Side-chain replacements in a minibinder for an Hpt domain

The target is an Hpt domain-containing protein from Phenylobacterium.

Target sequence: MSETSNSSGKTVDFAYLERFAAGDRGVVREVLELFLQQAAIWAPQLEGAPTGWRDVAHTIKGAARGVGAGVLGDLCEAAETEGETALPAMQQGLDRAVAEIEAYLAQA

Starting binder sequence: SQREANVMPLLLTLALLIIAAFADTPEENAEFKAKMKAAGSKSEQAALSKKFIADSKSTDIAMKNRVFRLIDKIESL

Predicted complex (target, then binder):
């Protein structure tokens, strides 16, 4: 239970988004659900480093930092800078952020 | 106010998700993002976001309505 996403919740800072929403858990939930919906669209767009994957990485970077997923944001920046060799780490970071957000939303 | 200072970053975060969901062209996306960053109030940000969604060619009316309501809720915080 205390999580395959790890006991520390170490890649997503949920307090970040909670502060901006002034404790309105419904708002936090809606924003995070939109992020998850977009992540499901983004993830296949990275497979095989197709043309335009850097644009996807740029988009994920902004969204990740906006919801408190700073580690993912940094991985996206690294992929933009270093290229395809850094893409697997970014993809793993996206998967971790998704799992942590799903666990957060499941706790209600 | 402190509430407006908290709400404006949240509306900026939502803008990036709106672009991903309702995007039209790179030029329109960039213009919207720039206007959101330059906006001086949460009311201006909310209006910009609603206009971007309303102008979107997306036919997903349910999603447009869902995000419209979320913008209103965030603005009311």
């Amino acid at each position: 239970m205390s999580e395959t996403s790890n006991s520390s919740g170490k890649t997503v800072d949920f307090a970040y988004l909670e502060r901006f929403a002034a404790g309105d858990r419904g708002v936090v939930r809606e924003v995070l659900e939109l992020f998850l919906q977009q992540a499901a669209i983004w993830a296949p767009q990275l497979e095989g480093a197709p043309t335009g994957w850097r644009d996807v990485a740029h988009t994920i970077k902004g969204a990740a930092r906006g919801v408190g997923a700073g580690v993912l944001g940094d991985l996206c920046e690294a992929a933009e800078t270093e290229g395809e060799t850094a893409l697997p780490a970014m993809q793993q970071g996206l998967d971790r952020a998704v799992a942590e957000i799903e666990a957060y939303l499941a706790q209600a | 106010s402190q509430r407006e200072a908290n709400v404006m970053p949240l509306l900026l975060t939502l803008a990036l998700l709106i672009i991903a969901a309702f995007a039209d062209t790179p030029e329109e996306n960039a213009e919207f993002k720039a206007k959101m960053k330059a906006a001086g109030s949460k009311s201006e940000q909310a209006a910009l976001s609603k206009k971007f969604i309303a102008d979107s060619k997306s036919t997903d009316i349910a999603m447009k309505n869902r995000v419209f309501r979320l913008i209103d809720k965030i603005e009311s915080l």

All structures and binding effects here are computational predictions, and none is an experimental measurement.

What do the binder replacements T13N and A20I do together? In the binder's first helix, Thr13 hydrogen-bonds to the backbone of target Gly66, and Ala20 rests against target Gln38. The pair is predicted to be severely damaging, so the starting design remains the current lead. Asn13 bonds to target Tyr16 instead, while Ile20 adds contacts with target Trp42, Thr59 and Ala63. Asparagine may be too polar for its site, or isoleucine too bulky.

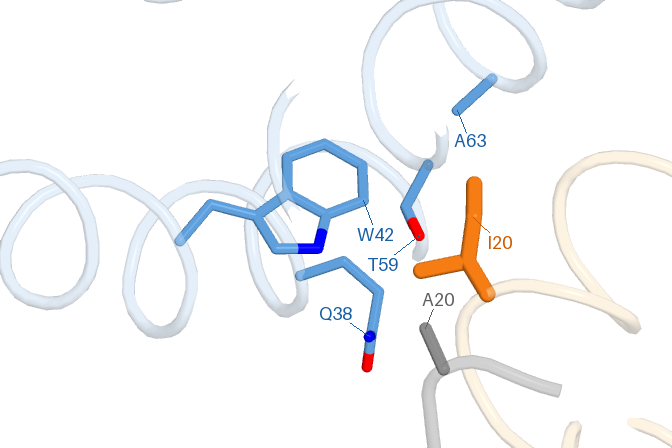
A20I is shown with the old side chain gray, the new one orange, and target Gln38, Trp42, Thr59 and Ala63 blue. In every panel, a dashed line is a polar contact in that particular model; the text goes by what most predictions agree on, which may be fewer bonds.

How does the binder fare with R66L and L77G? Its Arg66, in the fourth helix, forms salt bridges with target Glu30 and Glu33, and its terminal Leu77 touches target Ala21, Asp24 and Val27. This step is predicted to be severely damaging and is dropped. No reliable bound arrangement emerges, plausibly because charge pairing and nonpolar contact are removed at once.

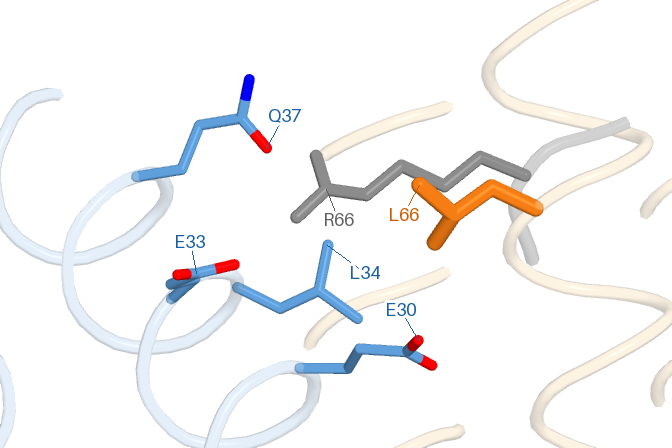
R66L is shown with target Glu30, Glu33, Leu34 and Gln37.

What follows from R66F with L70N? Binder Arg66 pairs with the two target glutamates, and binder Leu70, a turn along, lies against target Glu30. The combination is predicted to be highly damaging, and the current lead stands. The binder cannot be placed with certainty, so its new contacts are unknown. Phenylalanine cannot form salt bridges, and asparagine offers less nonpolar surface than leucine; either could matter.

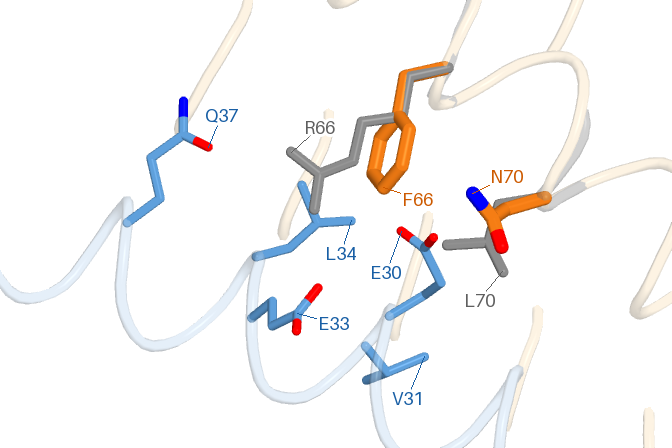
R66F and L70N are laid onto the earlier design's pose beside target Glu30, Val31, Glu33, Leu34 and Gln37.

What if T13N comes with V7I? Binder Val7 only grazes target Phe20, while binder Thr13 bonds to target Gly66. The step is predicted to be damaging and is not kept. Ile7 finds no lasting contact, and Asn13 touches Gly66 without the hydrogen bond. Asparagine probably gives up that bond with no extra packing in return, though its effect is not isolated.

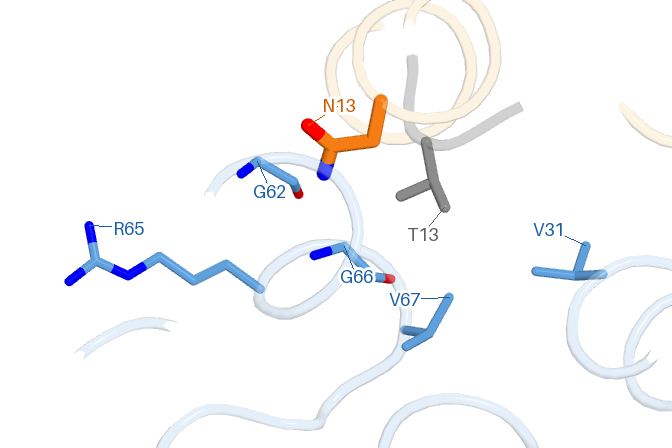
T13N is shown with target Val31, Gly62, Arg65, Gly66 and Val67.

How do L16M and R66P compare with the current lead? Binder Leu16 covers target Gly62, and binder Arg66 bridges to target Glu30 and Glu33. These replacements are predicted to be damaging and are set aside. Met16 still covers Gly62, but Pro66 has no stable partner, and binder Lys73 switches from target Asp24 to Glu30. The lost arginine bridges, and proline's tendency to disturb a helix, are likely costs.

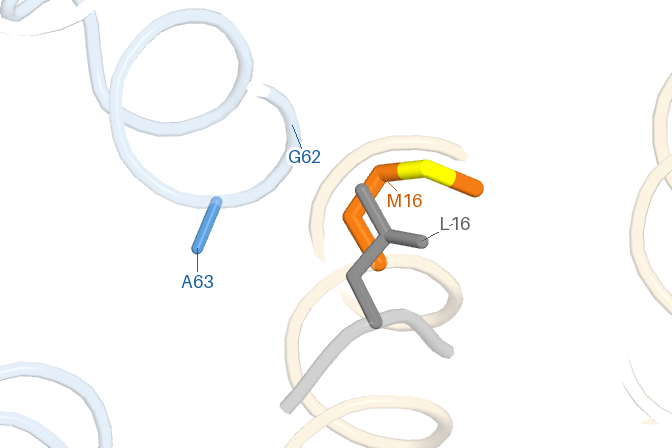
L16M is shown with target Gly62 and Ala63.

What is the effect of L16F with L77R? Binder Leu16 meets target Gly62, and binder Leu77 meets target Ala21, Asp24 and Val27. The pair is predicted to be damaging, so neither is kept. Phe16 stays on Gly62. Arg77 gains a salt bridge to Asp24 and hydrogen bonds to the backbone of target Ala21 and Ala22, but leaves Val27. Polar bonds at a chain end compete with water and may not repay the lost nonpolar contact.

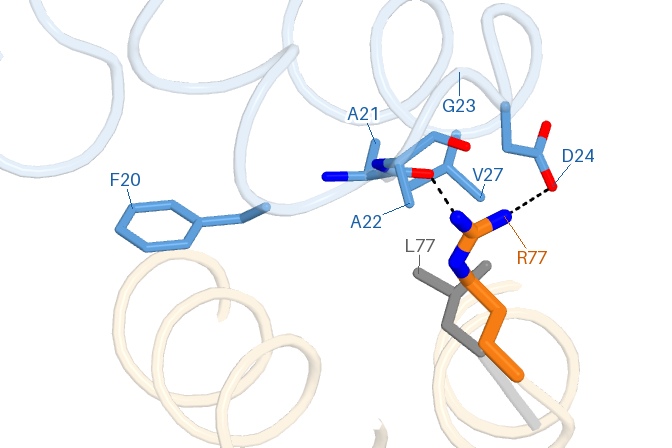
L77R is shown with target Phe20, Ala21, Ala22, Asp24 and Val27.

What happens with P9Q and T13I? Binder Pro9 lies against target Phe20, and binder Thr13 bonds to the backbone of target Gly66. This step is predicted to be strongly advantageous, and both replacements enter the current lead. Gln9 keeps the Phe20 contact, while Ile13 exchanges the hydrogen bond for packing across target Leu17, Phe20 and Gly66. Isoleucine is branched like threonine but nonpolar, which probably suits this greasy patch. Removing proline may also steady the first helix.

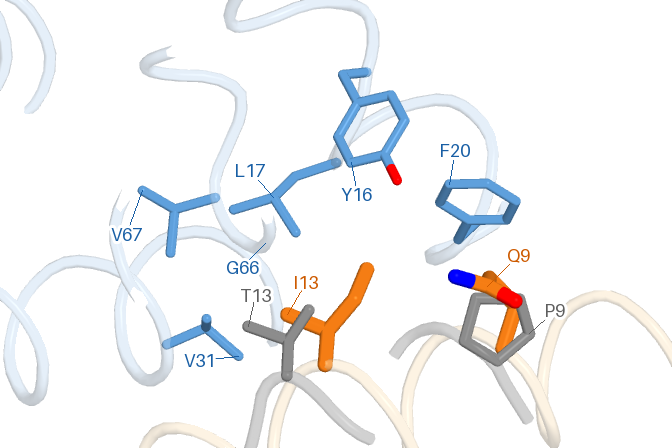
T13I and P9Q are shown with target Tyr16, Leu17, Phe20 and Gly66.

How does this design respond to Q9L and I74M? Its Gln9 touches target Phe20, and its Ile74, in the fourth helix, touches target Val27. The replacements are predicted to be damaging and are discarded. Both new side chains keep the same partners, but binder Leu77 loses Val27. Flexible methionine may support that corner less well, although the contacts explain little.

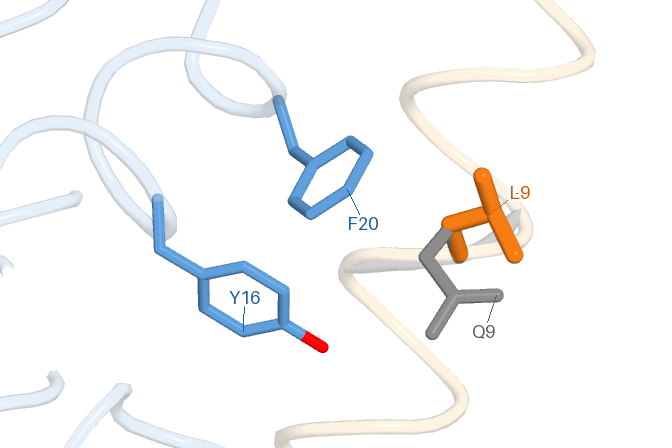
Q9L is shown with target Tyr16 and Phe20.

What about L14V with A20L? In the first helix, binder Leu14 brushes target Leu34, and binder Ala20 meets target Gln38 through packing and a backbone hydrogen bond. The pair is predicted to be tolerated, with no clear gain, so the current lead is unchanged. Val14 remains marginal, Leu20 shifts to target Thr59, and binder Ile13 loses target Phe20. The new packing may roughly offset what is lost.

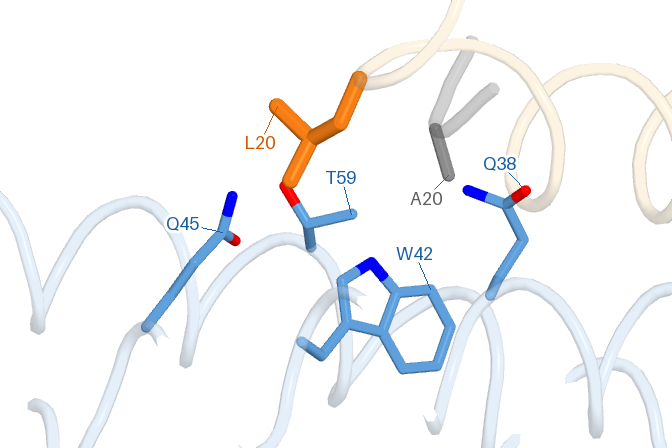
A20L is shown with target Gln38, Trp42, Gln45 and Thr59.

What do R66K and L70Y do? Binder Arg66 now has a salt bridge to target Glu33 and a hydrogen bond to target Gln37, and binder Leu70 touches target Glu30. The step is predicted to be severely damaging and is dropped. Lys66 holds Gln37 but loses the bridge, while Tyr70 touches Glu30 and target Leu34. Positive charge may be insufficient without arginine's reach and geometry, or the tyrosine ring may fit poorly.

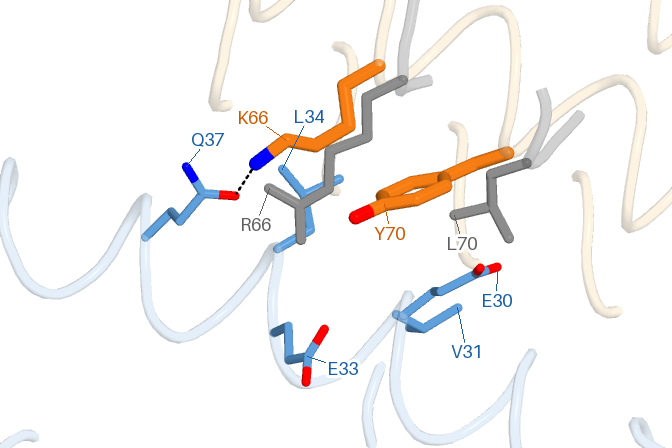
L70Y and R66K are shown with target Glu30, Glu33, Leu34 and Gln37.

How do A20T and I74D fare? Binder Ala20 sits against target Gln38, and binder Ile74 against target Val27. Together they are predicted to be highly damaging, and the current lead stays. The modelled complex is too uncertain for contacts to be read. A likely cause is aspartate's negative charge beside a valine and near acidic target residues, though threonine could contribute.

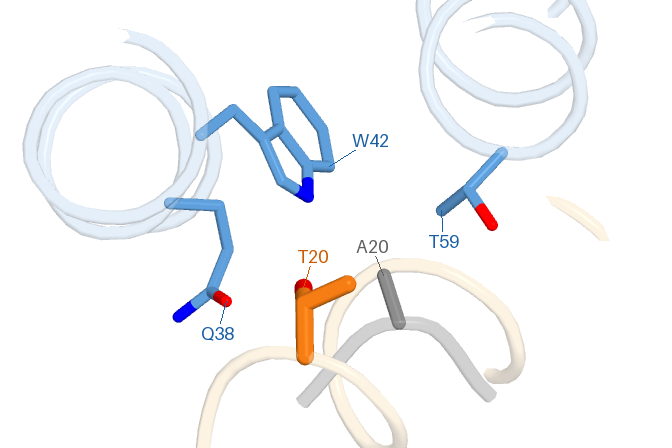
A20T is shown with target Gln38, Trp42 and Thr59.

What comes of L16E with S43E? Binder Leu16 covers target Gly62, whereas binder Ser43, in the third helix, has no consistent contact with the target. The step is predicted to be advantageous, and both glutamates join the current lead. Glu16 still touches Gly62 and Glu43 has no regular partner, so the contacts do not explain the gain. Longer-range electrostatics or better helix stability are possibilities.

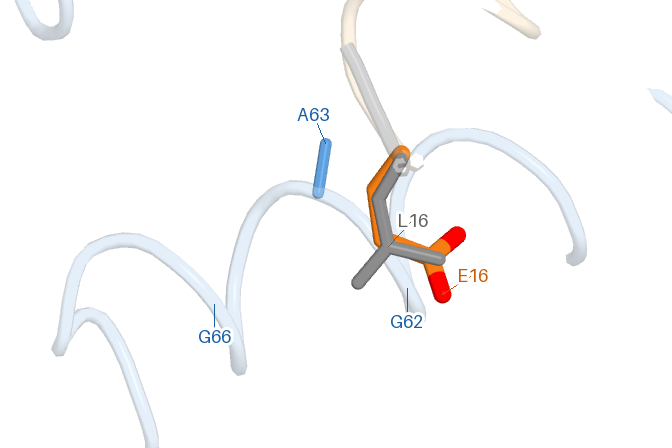
L16E is shown with target Gly62, Ala63 and Gly66.

What is the result of I13T and L14Y? Binder Ile13 spans target Leu17, Phe20 and Gly66, and binder Leu14 skims target Leu34. The pair is predicted to be severely damaging and is not kept. Tyr14 makes fuller contact with Leu34, but Thr13 retains only Gly66, and binder Ile74 leaves target Val27. The shrunken nonpolar contact at position 13 is a probable cause.

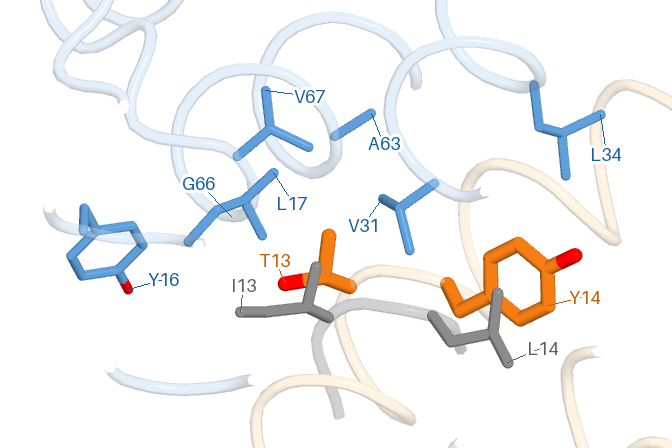
I13T and L14Y are shown with target Leu17, Val31, Leu34 and Gly66.

How do I13Y and E16L compare? Binder Ile13 occupies the patch at target Leu17, Phe20 and Gly66, and binder Glu16 lies over target Gly62. These replacements are predicted to be highly damaging and are set aside. Tyr13 hydrogen-bonds to target Tyr16 but misses target Leu17, while binder Leu16 keeps Gly62. The ring may be too large to sit as isoleucine does, and reverting position 16 may add to the cost.

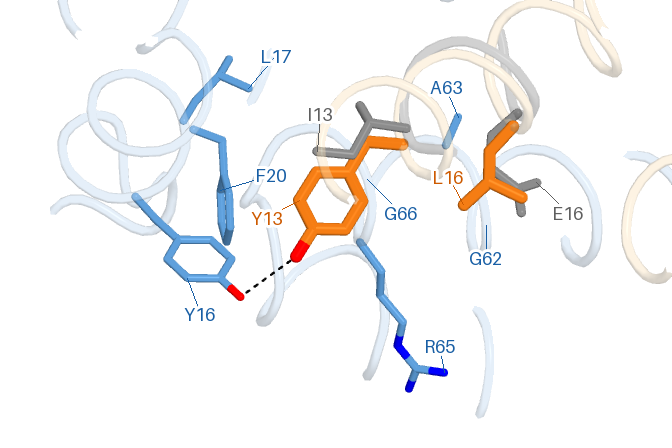
I13Y and E16L are shown with target Tyr16, Leu17, Phe20, Gly62 and Gly66.

What if I13L is paired with L17R? Binder Ile13 touches target Leu17, Phe20 and Gly66, and the binder's own Leu17 touches target Val31 and Phe35. The step is predicted to be severely damaging, leaving the current lead in place. Leu13 trades target Leu17 for Tyr16, and Arg17 leaves both former partners for target Val67. A charge on this nonpolar surface is probably costly, and leucine's different branching may matter too.

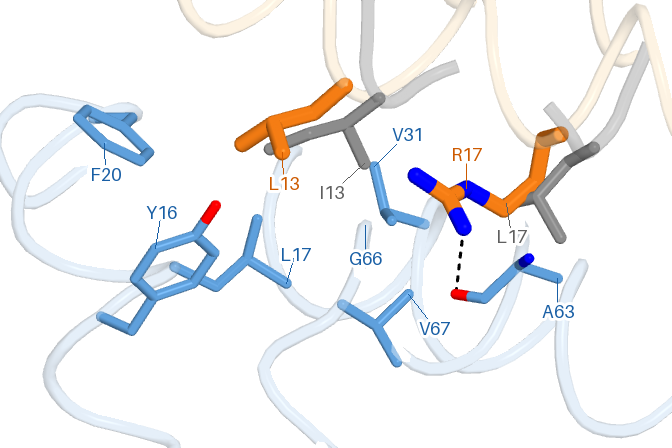
I13L and L17R are shown with target Tyr16, Leu17, Phe20, Val31 and Val67.

What changes with N6D and K73R? Binder Asn6 touches target Phe20, and binder Lys73 lies against target Val27 while pairing with target Glu30. The replacements are predicted to be tolerated, about level with the current lead, and are not adopted. Asp6 keeps Phe20. Arg73 touches target Gly26 and Val27 and pairs with target Asp24, while binder Arg66 picks up Glu30. The acidic patch seems to accept either arrangement.

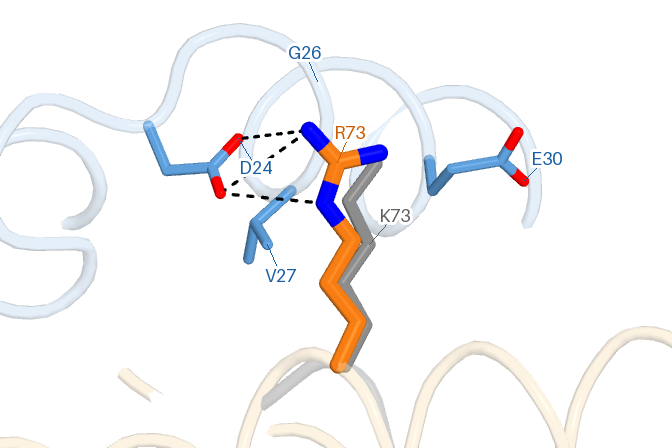
K73R is shown with target Asp24, Gly26, Val27 and Glu30.

How does the binder respond to Q9Y and L14R? Its Gln9 rests on target Phe20, and its Leu14 lightly meets target Leu34. The pair is predicted to be highly damaging and is discarded. Tyr9 adds a hydrogen bond to target Tyr16 and Arg14 stays marginal, but binder Ile13 loses Phe20. That loss also occurs in a tolerated step, so the ring's bulk or the charge near Leu34 may matter more.

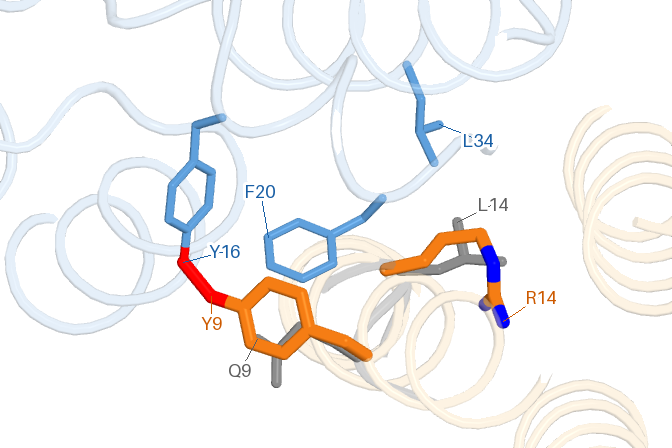
Q9Y and L14R are shown with target Tyr16, Phe20 and Leu34.

What does K73R do alongside A21R? Binder Lys73 meets target Val27 and Glu30, and binder Ala21, in the first helix, only just reaches target Gln38. This step is predicted to be tolerated, with no clear change, and is not carried forward. Arg21 lies against Gln38 and Arg73 again pairs with target Asp24, while binder Met63 and Arg66 lose target Gln37. Gains and losses plausibly cancel.

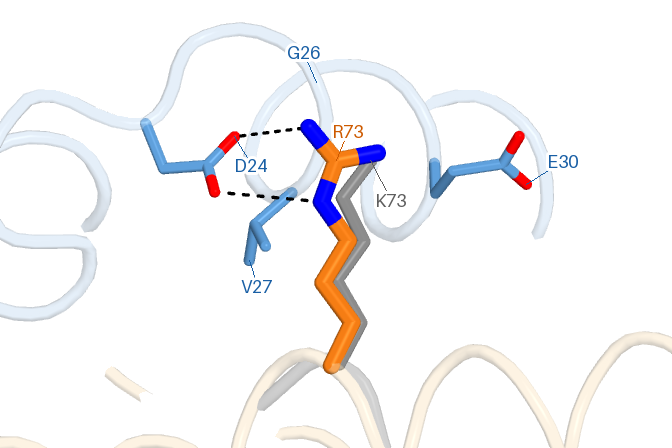
K73R is drawn among target Asp24, Gly26, Val27 and Glu30.

The best design in the series carries P9Q, T13I, L16E and S43E, a set predicted to be strongly advantageous over the start, and its interface is modelled with confidence.

Final binder sequence: SQREANVMQLLLILAELIIAAFADTPEENAEFKAKMKAAGSKEEQAALSKKFIADSKSTDIAMKNRVFRLIDKIESL

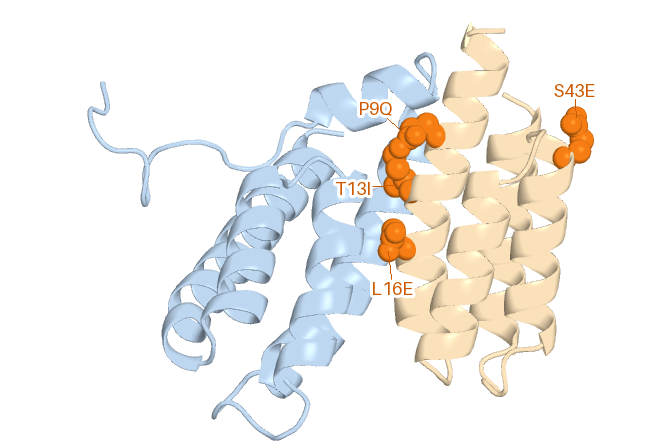
The whole final complex has the target pale blue, the binder pale orange, and side chains that differ from the start as orange spheres.

The predictions favor a binder that lays two helices on this target, with a nonpolar center and positive charges toward the target's acidic residues. In the first helix, they favor isoleucine at position 13, against target Leu17, Phe20 and Gly66, and leucine at 17, against target Val31 and Phe35. Binder Asn6, Gln9 and Leu10 gather around target Phe20, Glu16 covers target Gly62, and the small Ala20 meets target Gln38 and Trp42.

In the fourth helix, they favor arginine at 66 for target Glu33 and Gln37, and lysine or arginine at 73 for target Glu30 or Asp24. Nonpolar binder residues complete the surface: Met63 and Val67 on target Leu34, Leu70 beside target Glu30, and Ile74 and the terminal Leu77 on target Val27.

Because every step pairs two replacements, lessons about single positions are inferences. On that basis, the predictions argue against polar, aromatic or differently branched side chains at binder position 13, bulky ones at 9 or 14, charges at 17, 74 or 77, and giving up Arg66 or Leu70. They favor well-fitted nonpolar packing over extra hydrogen bonds gained at its expense.